The awkward thing about this site is that it is greasy and acidic at once. The target, a DUF1292 domain-containing protein, offers Phe24, Tyr26, Ile28 and Ile38 on its strands and Phe55 in a loop, but Asp16, Asp30, Asp43, Glu44 and Glu53 sit among them. A binder has to cover the oily patches without leaving those acids unanswered. The binder here was a nanobody, numbered sequentially along the chain shown. Everything below, structures and binding effects alike, was computed; it is plausible, but nobody has measured it.

Target: MTEGHLRILGFEKETDESDESNPFYYYILDVTPGLSFITQPSDEVENGEWTVEMFEVAEIKIKDFKELSTLLEILNKNKDE

Starting nanobody: EVQLVESGGGLVQPGGSLRLSCAASGYTSGLILTGWYRQAPGKGREFVAAIFYRDREKYADSVKGRFTISRDNSKNTVYLQMNSLRAEDTAVYYCAASFFRSSGYDYWGQGTQVTVSS

Co-folded model of the target and the binder:
Amino acid sequence: MTEGHLRILGFEKETDESDESNPFYYYILDVTPGLSFITQPSDEVENGEWTVEMFEVAEIKIKDFKELSTLLEILNKNKDE
Amino acid sequence: EVQLVESGGGLVQPGGSLRLSCAASGYTSGLILTGWYRQAPGKGREFVAAIFYRDREKYADSVKGRFTISRDNSKNTVYLQMNSLRAEDTAVYYCAASFFRSSGYDYWGQGTQVTVSS
Repeated sequence: MTEGHLRILGFEKETDESDESNPFYYYILDVTPGLSFITQPSDEVENGEWTVEMFEVAEIKIKDFKELSTLLEILNKNKDE
Repeated sequence: EVQLVESGGGLVQPGGSLRLSCAASGYTSGLILTGWYRQAPGKGREFVAAIFYRDREKYADSVKGRFTISRDNSKNTVYLQMNSLRAEDTAVYYCAASFFRSSGYDYWGQGTQVTVSS
């Protein structure tokens, strides 16, 4: 999926400038406390194609915008608070 | 609270090697970045290396090819293998860690001295 897709889904950009000569950024989306999604760093993205994984559950990876959009709809519809 | 404890510093000759360790205790969830910084006398603190979530590595240009960062998740420990050491690598080395959604490093260790001298 693209950065445009990530923004449409409500992902927020986080920038790391720990190395000021080689900064990078990544995207994060919080669904509820303890359930969040994260992307790979920007310097590891190939051909503008972003992969989303579940934070601290790296086995859950999603590349397809429609799949992630559907999953987020389900999660948001069924979460308490 | 998270505590970071560095170890492995010392005196070494040019061309030598040292391995630094950064052990984290007290926390486990939410940490996204662990890195090494160094500060030589009279200078500002500079970035050395970092390991991002899922073992993605970043290095300062001055240490690429000589230093290697790694992580042992079973021990909550990050390592910095320093090879081909030079006099300019002499500094206090600090471990730092950043939490998810933090605007900077939330936790810093006490520092460990590395001295490269003939």

The starting nanobody could not be placed on the target with any confidence, so its own contacts are unknown. Each round was judged against the baseline, meaning the best design up to that point.

Round one put arginine in place of Lys58, in CDR2. The old lysine's contacts can't be described, for the reason just given. Scored arginine at 58. Predicted verdict: gain, so it became the baseline. Arg58 lay against the target's Phe24 and Pro41 and formed a salt bridge with its Asp43. Both residues are positive, so charge alone doesn't explain the gain; arginine's broader, flatter head group may have suited this mixed surface better.

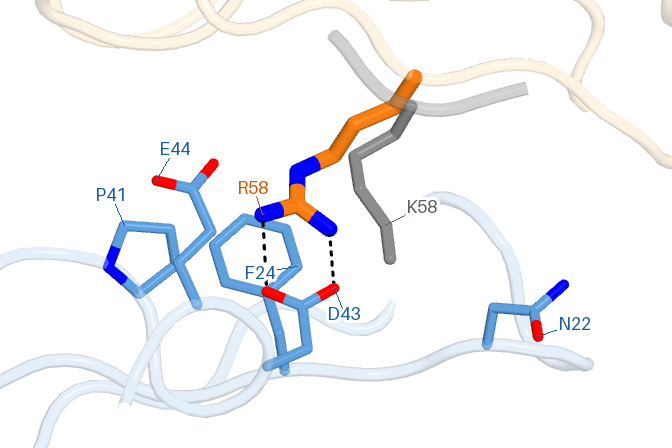
Close-up of arginine (orange) in place of Lys58 (gray), with the target's Asn22, Phe24, Pro41, Asp43 and Glu44 in blue. Throughout, dashed lines are the polar contacts of just the one model drawn; a bond that most other predictions lack is treated as absent in the text.

Round two tried phenylalanine in place of Tyr59, also in CDR2, where the tyrosine only grazed the target's Asp19. Bottom line on phenylalanine at 59: predicted binding unaffected, and the baseline stayed put. Phe59 made the same glancing contact. The lost hydroxyl probably had little to do at the edge of the interface.

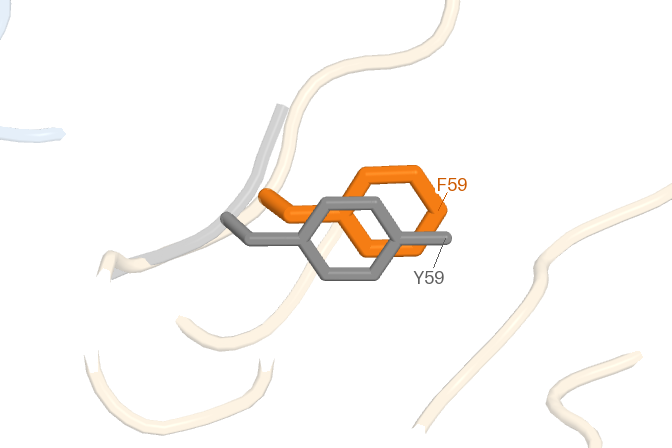
Close-up of phenylalanine in place of Tyr59, with no target residue near enough to be drawn.

Round three paired two CDR2 changes: tryptophan in place of Tyr53 and lysine in place of Arg54. Tyr53 had rested on the target's Ile38 and Phe55 and hydrogen-bonded to the backbone of Glu56. Arg54 had a salt bridge with Glu53 and touched Ala58, with the like charge of Lys61 nearby. Effect of the pair on target engagement: predicted to improve on the baseline, so both were kept. Trp53 now covered Ile38, Met54, Phe55, Glu56 and Ala58, while Lys54 kept Ala58 but not the salt bridge. The larger aromatic surface may have helped, though the two changes weren't separated.

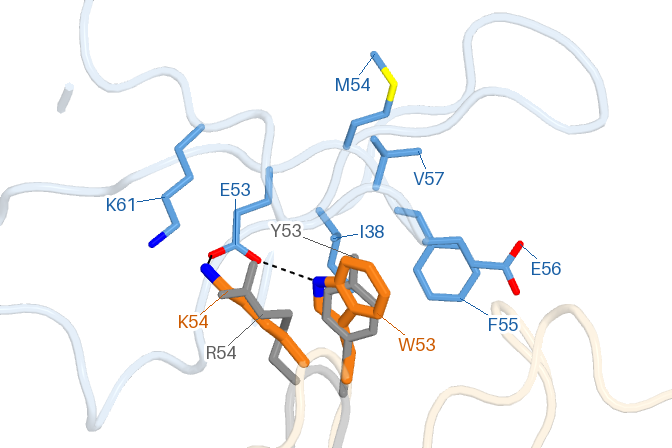
Close-up of tryptophan in place of Tyr53 and lysine in place of Arg54, near the target's Ile38, Glu53, Met54, Phe55, Glu56, Val57 and Lys61.

Round four placed arginine where Leu33 had been, in CDR1. The leucine just brushed the target's Asp16 and Ser18. Scored arginine at 33. Predicted verdict: gain, and a new baseline. Arg33 formed a salt bridge with Asp16 and a hydrogen bond with Tyr26, while the binder's Trp53 now reached Tyr26 and Pro41. A positive side chain beside an acid is the likely reason.

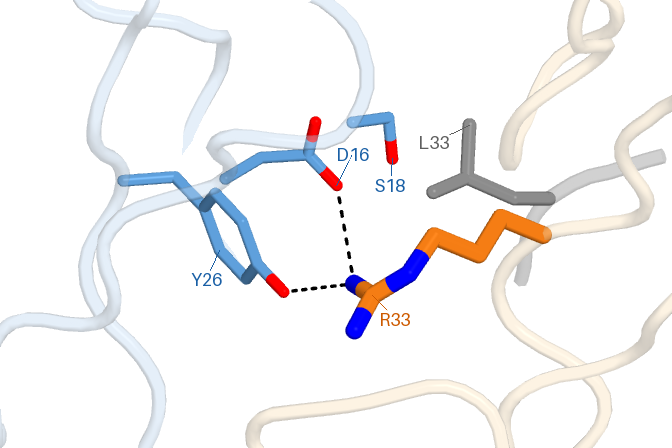
Close-up of arginine in place of Leu33, with the target's Asp16, Ser18 and Tyr26.

Round five tested tyrosine in place of Arg56, in CDR2. That arginine lay along the target's Pro41 and Glu44 and held a salt bridge with Glu44. Bottom line on tyrosine at 56: predicted binding about the same, so Arg56 stayed. Tyr56 covered Gln40, Pro41 and Glu44. Its aromatic contact may have made up for the missing charge.

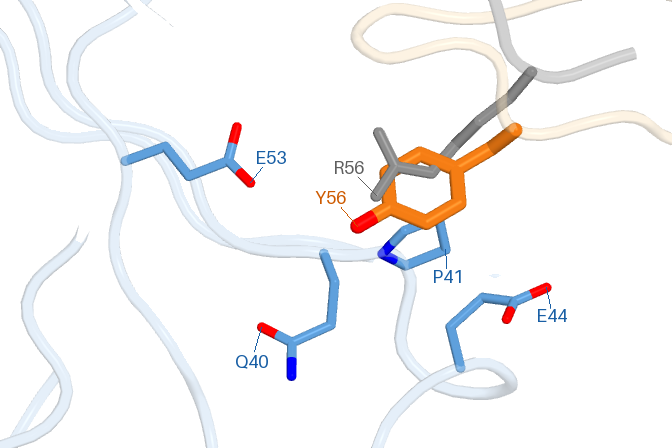
Close-up of tyrosine in place of Arg56, with the target's Gln40, Pro41, Glu44 and Glu53.

Round six combined tyrosine in place of Trp53 with glutamate in place of Arg58. Trp53 was sitting on the target's Phe24, Tyr26, Ile38 and Pro41; Arg58 contacted Phe24 and paired with Asp43. Effect of the pair on target engagement: predicted to be greatly reduced relative to the baseline, and neither was kept. Tyr53 touched Ile38 and Phe55 and hydrogen-bonded to Glu53 and the backbone of Glu56, but Glu58 ended up near Asp19. Negative facing negative is a plausible culprit, although the tyrosine can't be cleared.

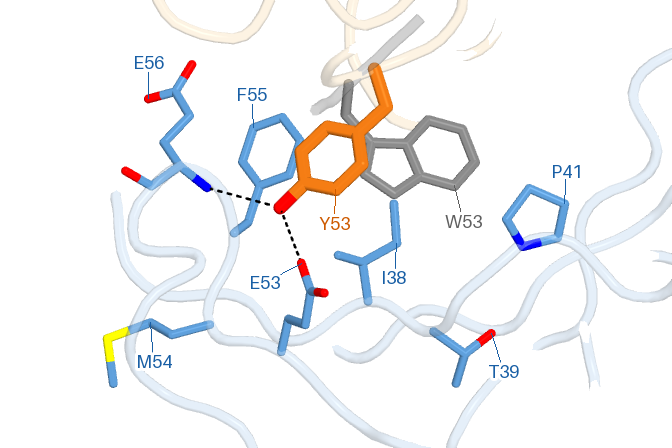
Close-up of tyrosine in place of Trp53, with the target's Ile38, Thr39, Pro41, Glu53, Met54, Phe55 and Glu56.

Round seven returned to position 56 with lysine in place of Arg56, which still contacted the target's Pro41 and Glu44 and bridged to Glu44. Scored lysine at 56. Predicted verdict: a large loss, so the arginine remained. Lys56 kept the salt bridge but gave up the contact with Pro41. Since tyrosine had held its own without any charge, surface coverage may matter more here than charge.

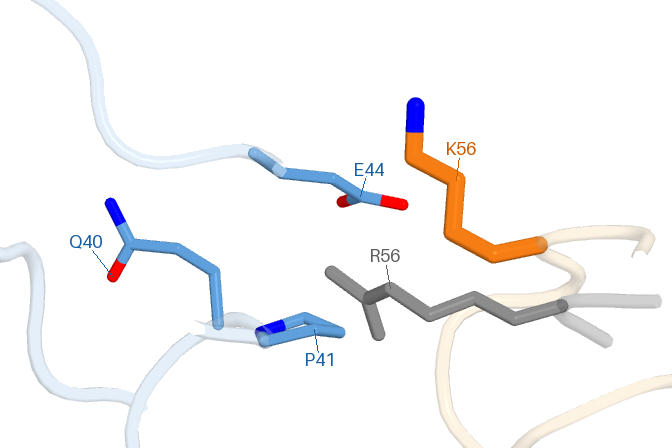
Close-up of lysine in place of Arg56, with the target's Gln40, Pro41 and Glu44.

Round eight swapped in methionine for Gly30, in CDR1, and histidine for Arg58. Gly30's backbone hydrogen-bonded to the target's Glu56; Arg58 had its Phe24 contact and Asp43 salt bridge. Bottom line on the pair: much poorer predicted binding, and the baseline was unchanged. The complex no longer had a trustworthy placement, so there are no contacts to explain the loss or to divide the blame.

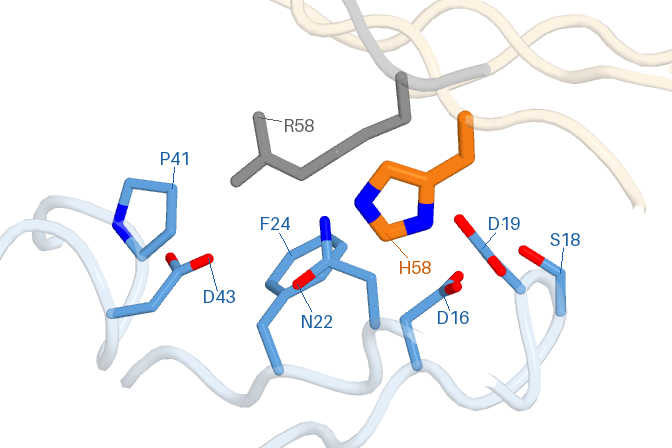
Close-up of histidine in place of Arg58, with the target's Asp16, Ser18, Asp19, Asn22, Phe24, Pro41 and Asp43.

Round nine changed CDR3 twice: isoleucine in place of Phe100 and arginine in place of Tyr105. Phe100 touched the target's Ile28, Ser36, Ile38 and Phe55, while Tyr105 contacted Ser18 and hydrogen-bonded to it. Effect of the pair on target engagement: predicted to improve on the baseline, so both were carried forward. Oddly, Ile100 kept only Ile28 and Phe55, and Arg105 had no lasting contact. The contact list doesn't explain this gain.

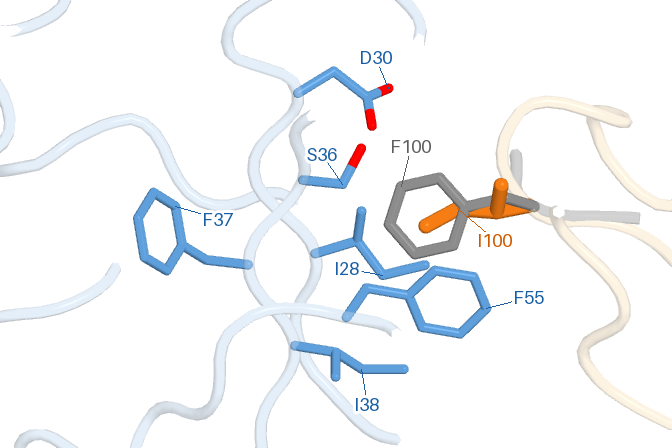
Close-up of isoleucine in place of Phe100, with the target's Ile28, Asp30, Ser36, Phe37, Ile38 and Phe55.

Round ten put tyrosine in place of Ile32, a CDR1 residue resting on the target's Phe55. Scored tyrosine at 32. Predicted verdict: loss; the isoleucine stayed. Tyr32 moved its contacts to Tyr26 and Ile38. Losing the greasy contact with Phe55 may have cost something, but the new contacts make that a weak explanation.

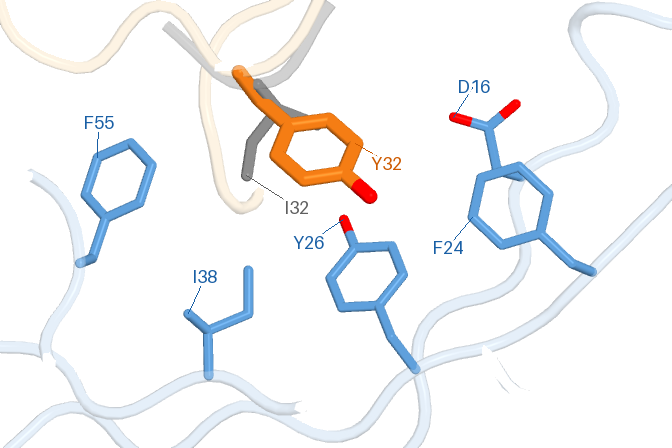
Close-up of tyrosine in place of Ile32, with the target's Asp16, Phe24, Tyr26, Ile38 and Phe55.

Round eleven joined phenylalanine in place of Leu31, in CDR1, to leucine in place of Arg101, in CDR3. Leu31 had only skimmed the target's Phe55 and Glu56; Arg101 lay on Asp30 and Pro33 and bridged to Asp30. Bottom line on the pair: poorer predicted binding, and neither was adopted. Phe31 gained a backbone hydrogen bond to Glu56, but Leu101 hardly met Asp30. An uncharged leucine can't answer that acid, which may be the cause, though the changes weren't tested apart.

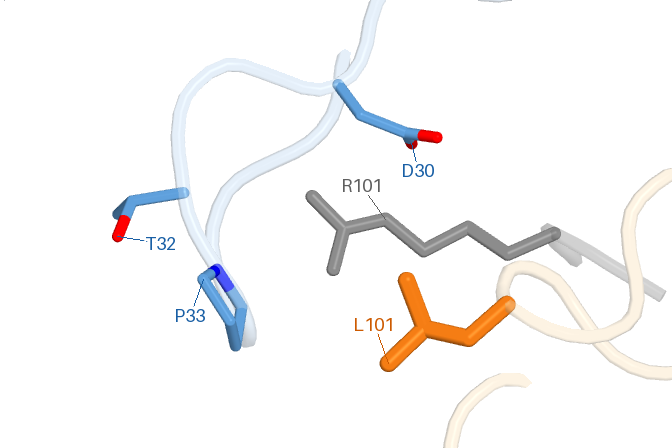
Close-up of leucine in place of Arg101, with the target's Asp30, Thr32 and Pro33.

Round twelve tried aspartate in place of Phe52, a CDR2 ring lying against the target's Asp16 and Phe24. Effect of aspartate at 52 on target engagement: predicted to be reduced relative to the baseline, so Phe52 stayed. Asp52 had only a slight contact with Phe24, and the binder's Arg58 lost its salt bridge with Asp43. Trading a ring for a negative charge on an acidic surface probably explains it.

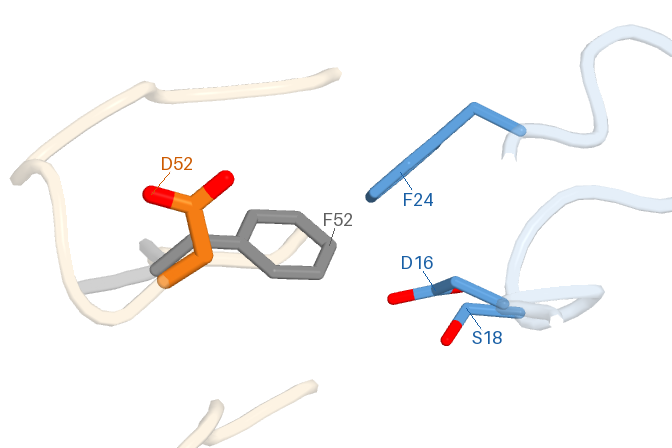
Close-up of aspartate in place of Phe52, with the target's Asp16, Ser18 and Phe24.

Round thirteen set valine in place of Trp53 and tryptophan in place of Arg58. Trp53 covered the target's Tyr26, Ile38 and Pro41; Arg58 had Phe24 and Asp43. Scored the pair. Predicted verdict: a large loss, with the baseline retained. The nanobody settled in a different pose, with Trp58 against Pro33 and Val53 making only faint contacts. That shift rules out a residue-by-residue explanation.

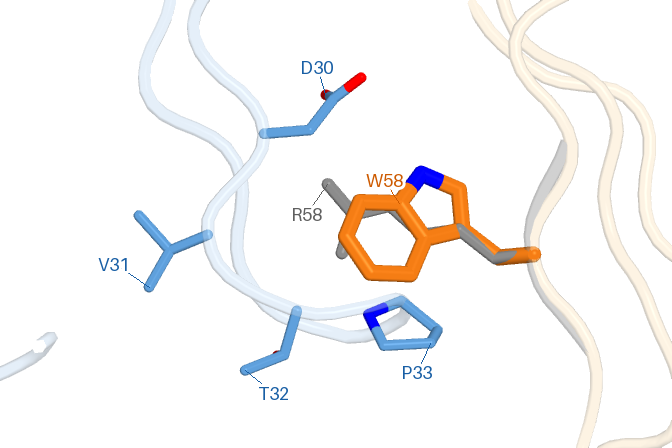
Close-up of tryptophan in place of Arg58, the old binder laid onto the new pose, with the target's Asp30, Val31, Thr32 and Pro33.

Round fourteen brought together tyrosine in place of Arg56 and phenylalanine in place of Ile100. Arg56 had Pro41 and its Glu44 salt bridge on the target; Ile100 had Ile28 and Phe55. Bottom line on the pair: much poorer predicted binding, and the baseline held. Tyr56 again covered Gln40, Pro41 and Glu44, and Phe100 added Ser36. Nothing in those contacts accounts for so large a drop.

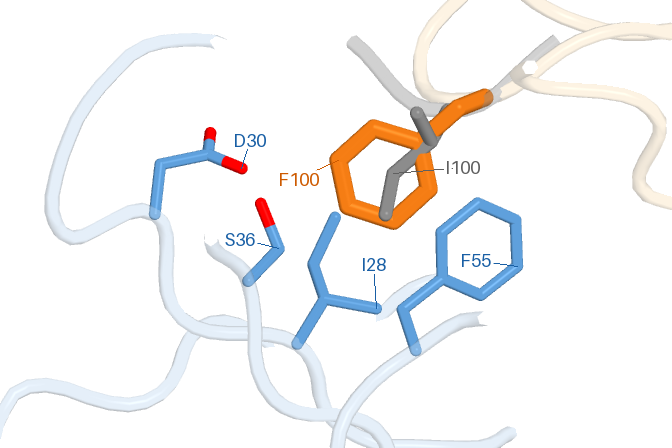
Close-up of phenylalanine in place of Ile100, with the target's Ile28, Asp30, Ser36 and Phe55.

Round fifteen placed aspartate where Arg33 had been bridging to the target's Asp16 and touching Ser18. Effect of aspartate at 33 on target engagement: predicted to be greatly reduced relative to the baseline, so Arg33 stayed. Asp33 faced Asp16, like charge against like, which is the probable reason.

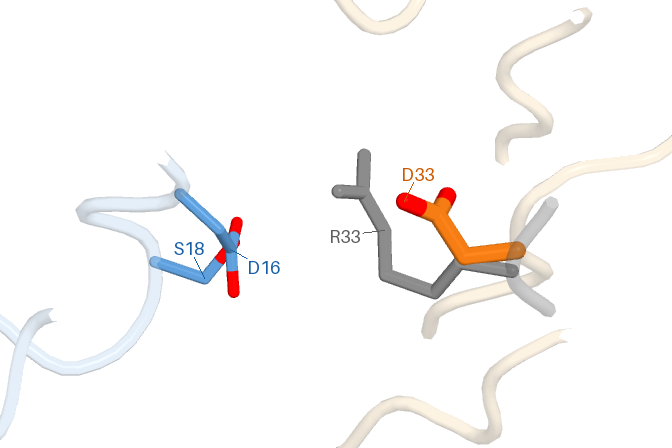
Close-up of aspartate in place of Arg33, with the target's Asp16 and Ser18.

Round sixteen matched tryptophan in place of Lys54 with valine in place of Ile100. Lys54 touched the target's Glu53 and Ala58 and bridged to Glu53, despite nearby Lys61; Ile100 sat on Ile28 and Phe55. Scored the pair. Predicted verdict: a large loss, and neither was kept. Trp54 reached Phe24, Pro41 and Glu44, while the binder's Trp53 and Arg56 both lost Pro41. The bulky ring may have crowded them out; Val100 kept its predecessor's contacts.

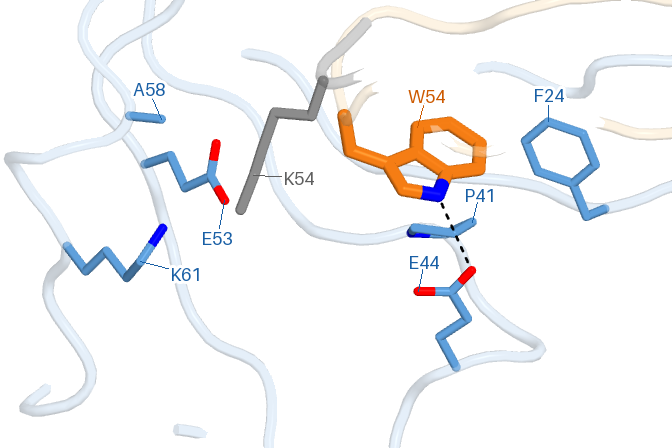
Close-up of tryptophan in place of Lys54, with the target's Phe24, Pro41, Glu44, Glu53, Ala58 and Lys61.

That left the round-nine design as the overall best, predicted to bind far better than the start and, unlike it, placed with confidence. It carried Arg33, Trp53, Lys54, Arg58, Ile100 and Arg105.

Final nanobody: EVQLVESGGGLVQPGGSLRLSCAASGYTSGLIRTGWYRQAPGKGREFVAAIFWKDRERYADSVKGRFTISRDNSKNTVYLQMNSLRAEDTAVYYCAASFIRSSGRDYWGQGTQVTVSS

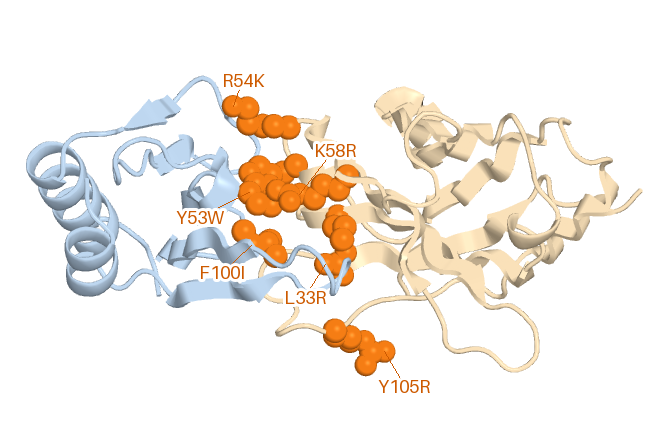
The whole final complex, target pale blue and nanobody pale orange, with the side chains that differ from the start as orange spheres.

So what did this target want? The predictions favored positive side chains facing its acids: Arg33 toward Asp16, Arg58 toward Asp43 and, less certainly, Arg101 toward Asp30 and Lys54 toward Glu53. Position 33 was the clearest case, since arginine beat leucine and aspartate lost badly, each tested alone. At 58, arginine beat lysine on its own; glutamate, histidine and tryptophan all appeared in failing pairs, so their share of the blame is open. Position 56 needed coverage of Pro41 as well as charge: arginine served, tyrosine matched it when tested alone, and lysine fell well short.

For the greasy patches, the predictions favored an aromatic at 52, probably tryptophan at 53, and isoleucine at 32 to meet Phe55. Isoleucine at 100 belonged to the best design, but every test there came with a partner. The main thing to avoid was negative charge: aspartate lost at both 33 and 52. More contacts did not reliably mean a better prediction, either.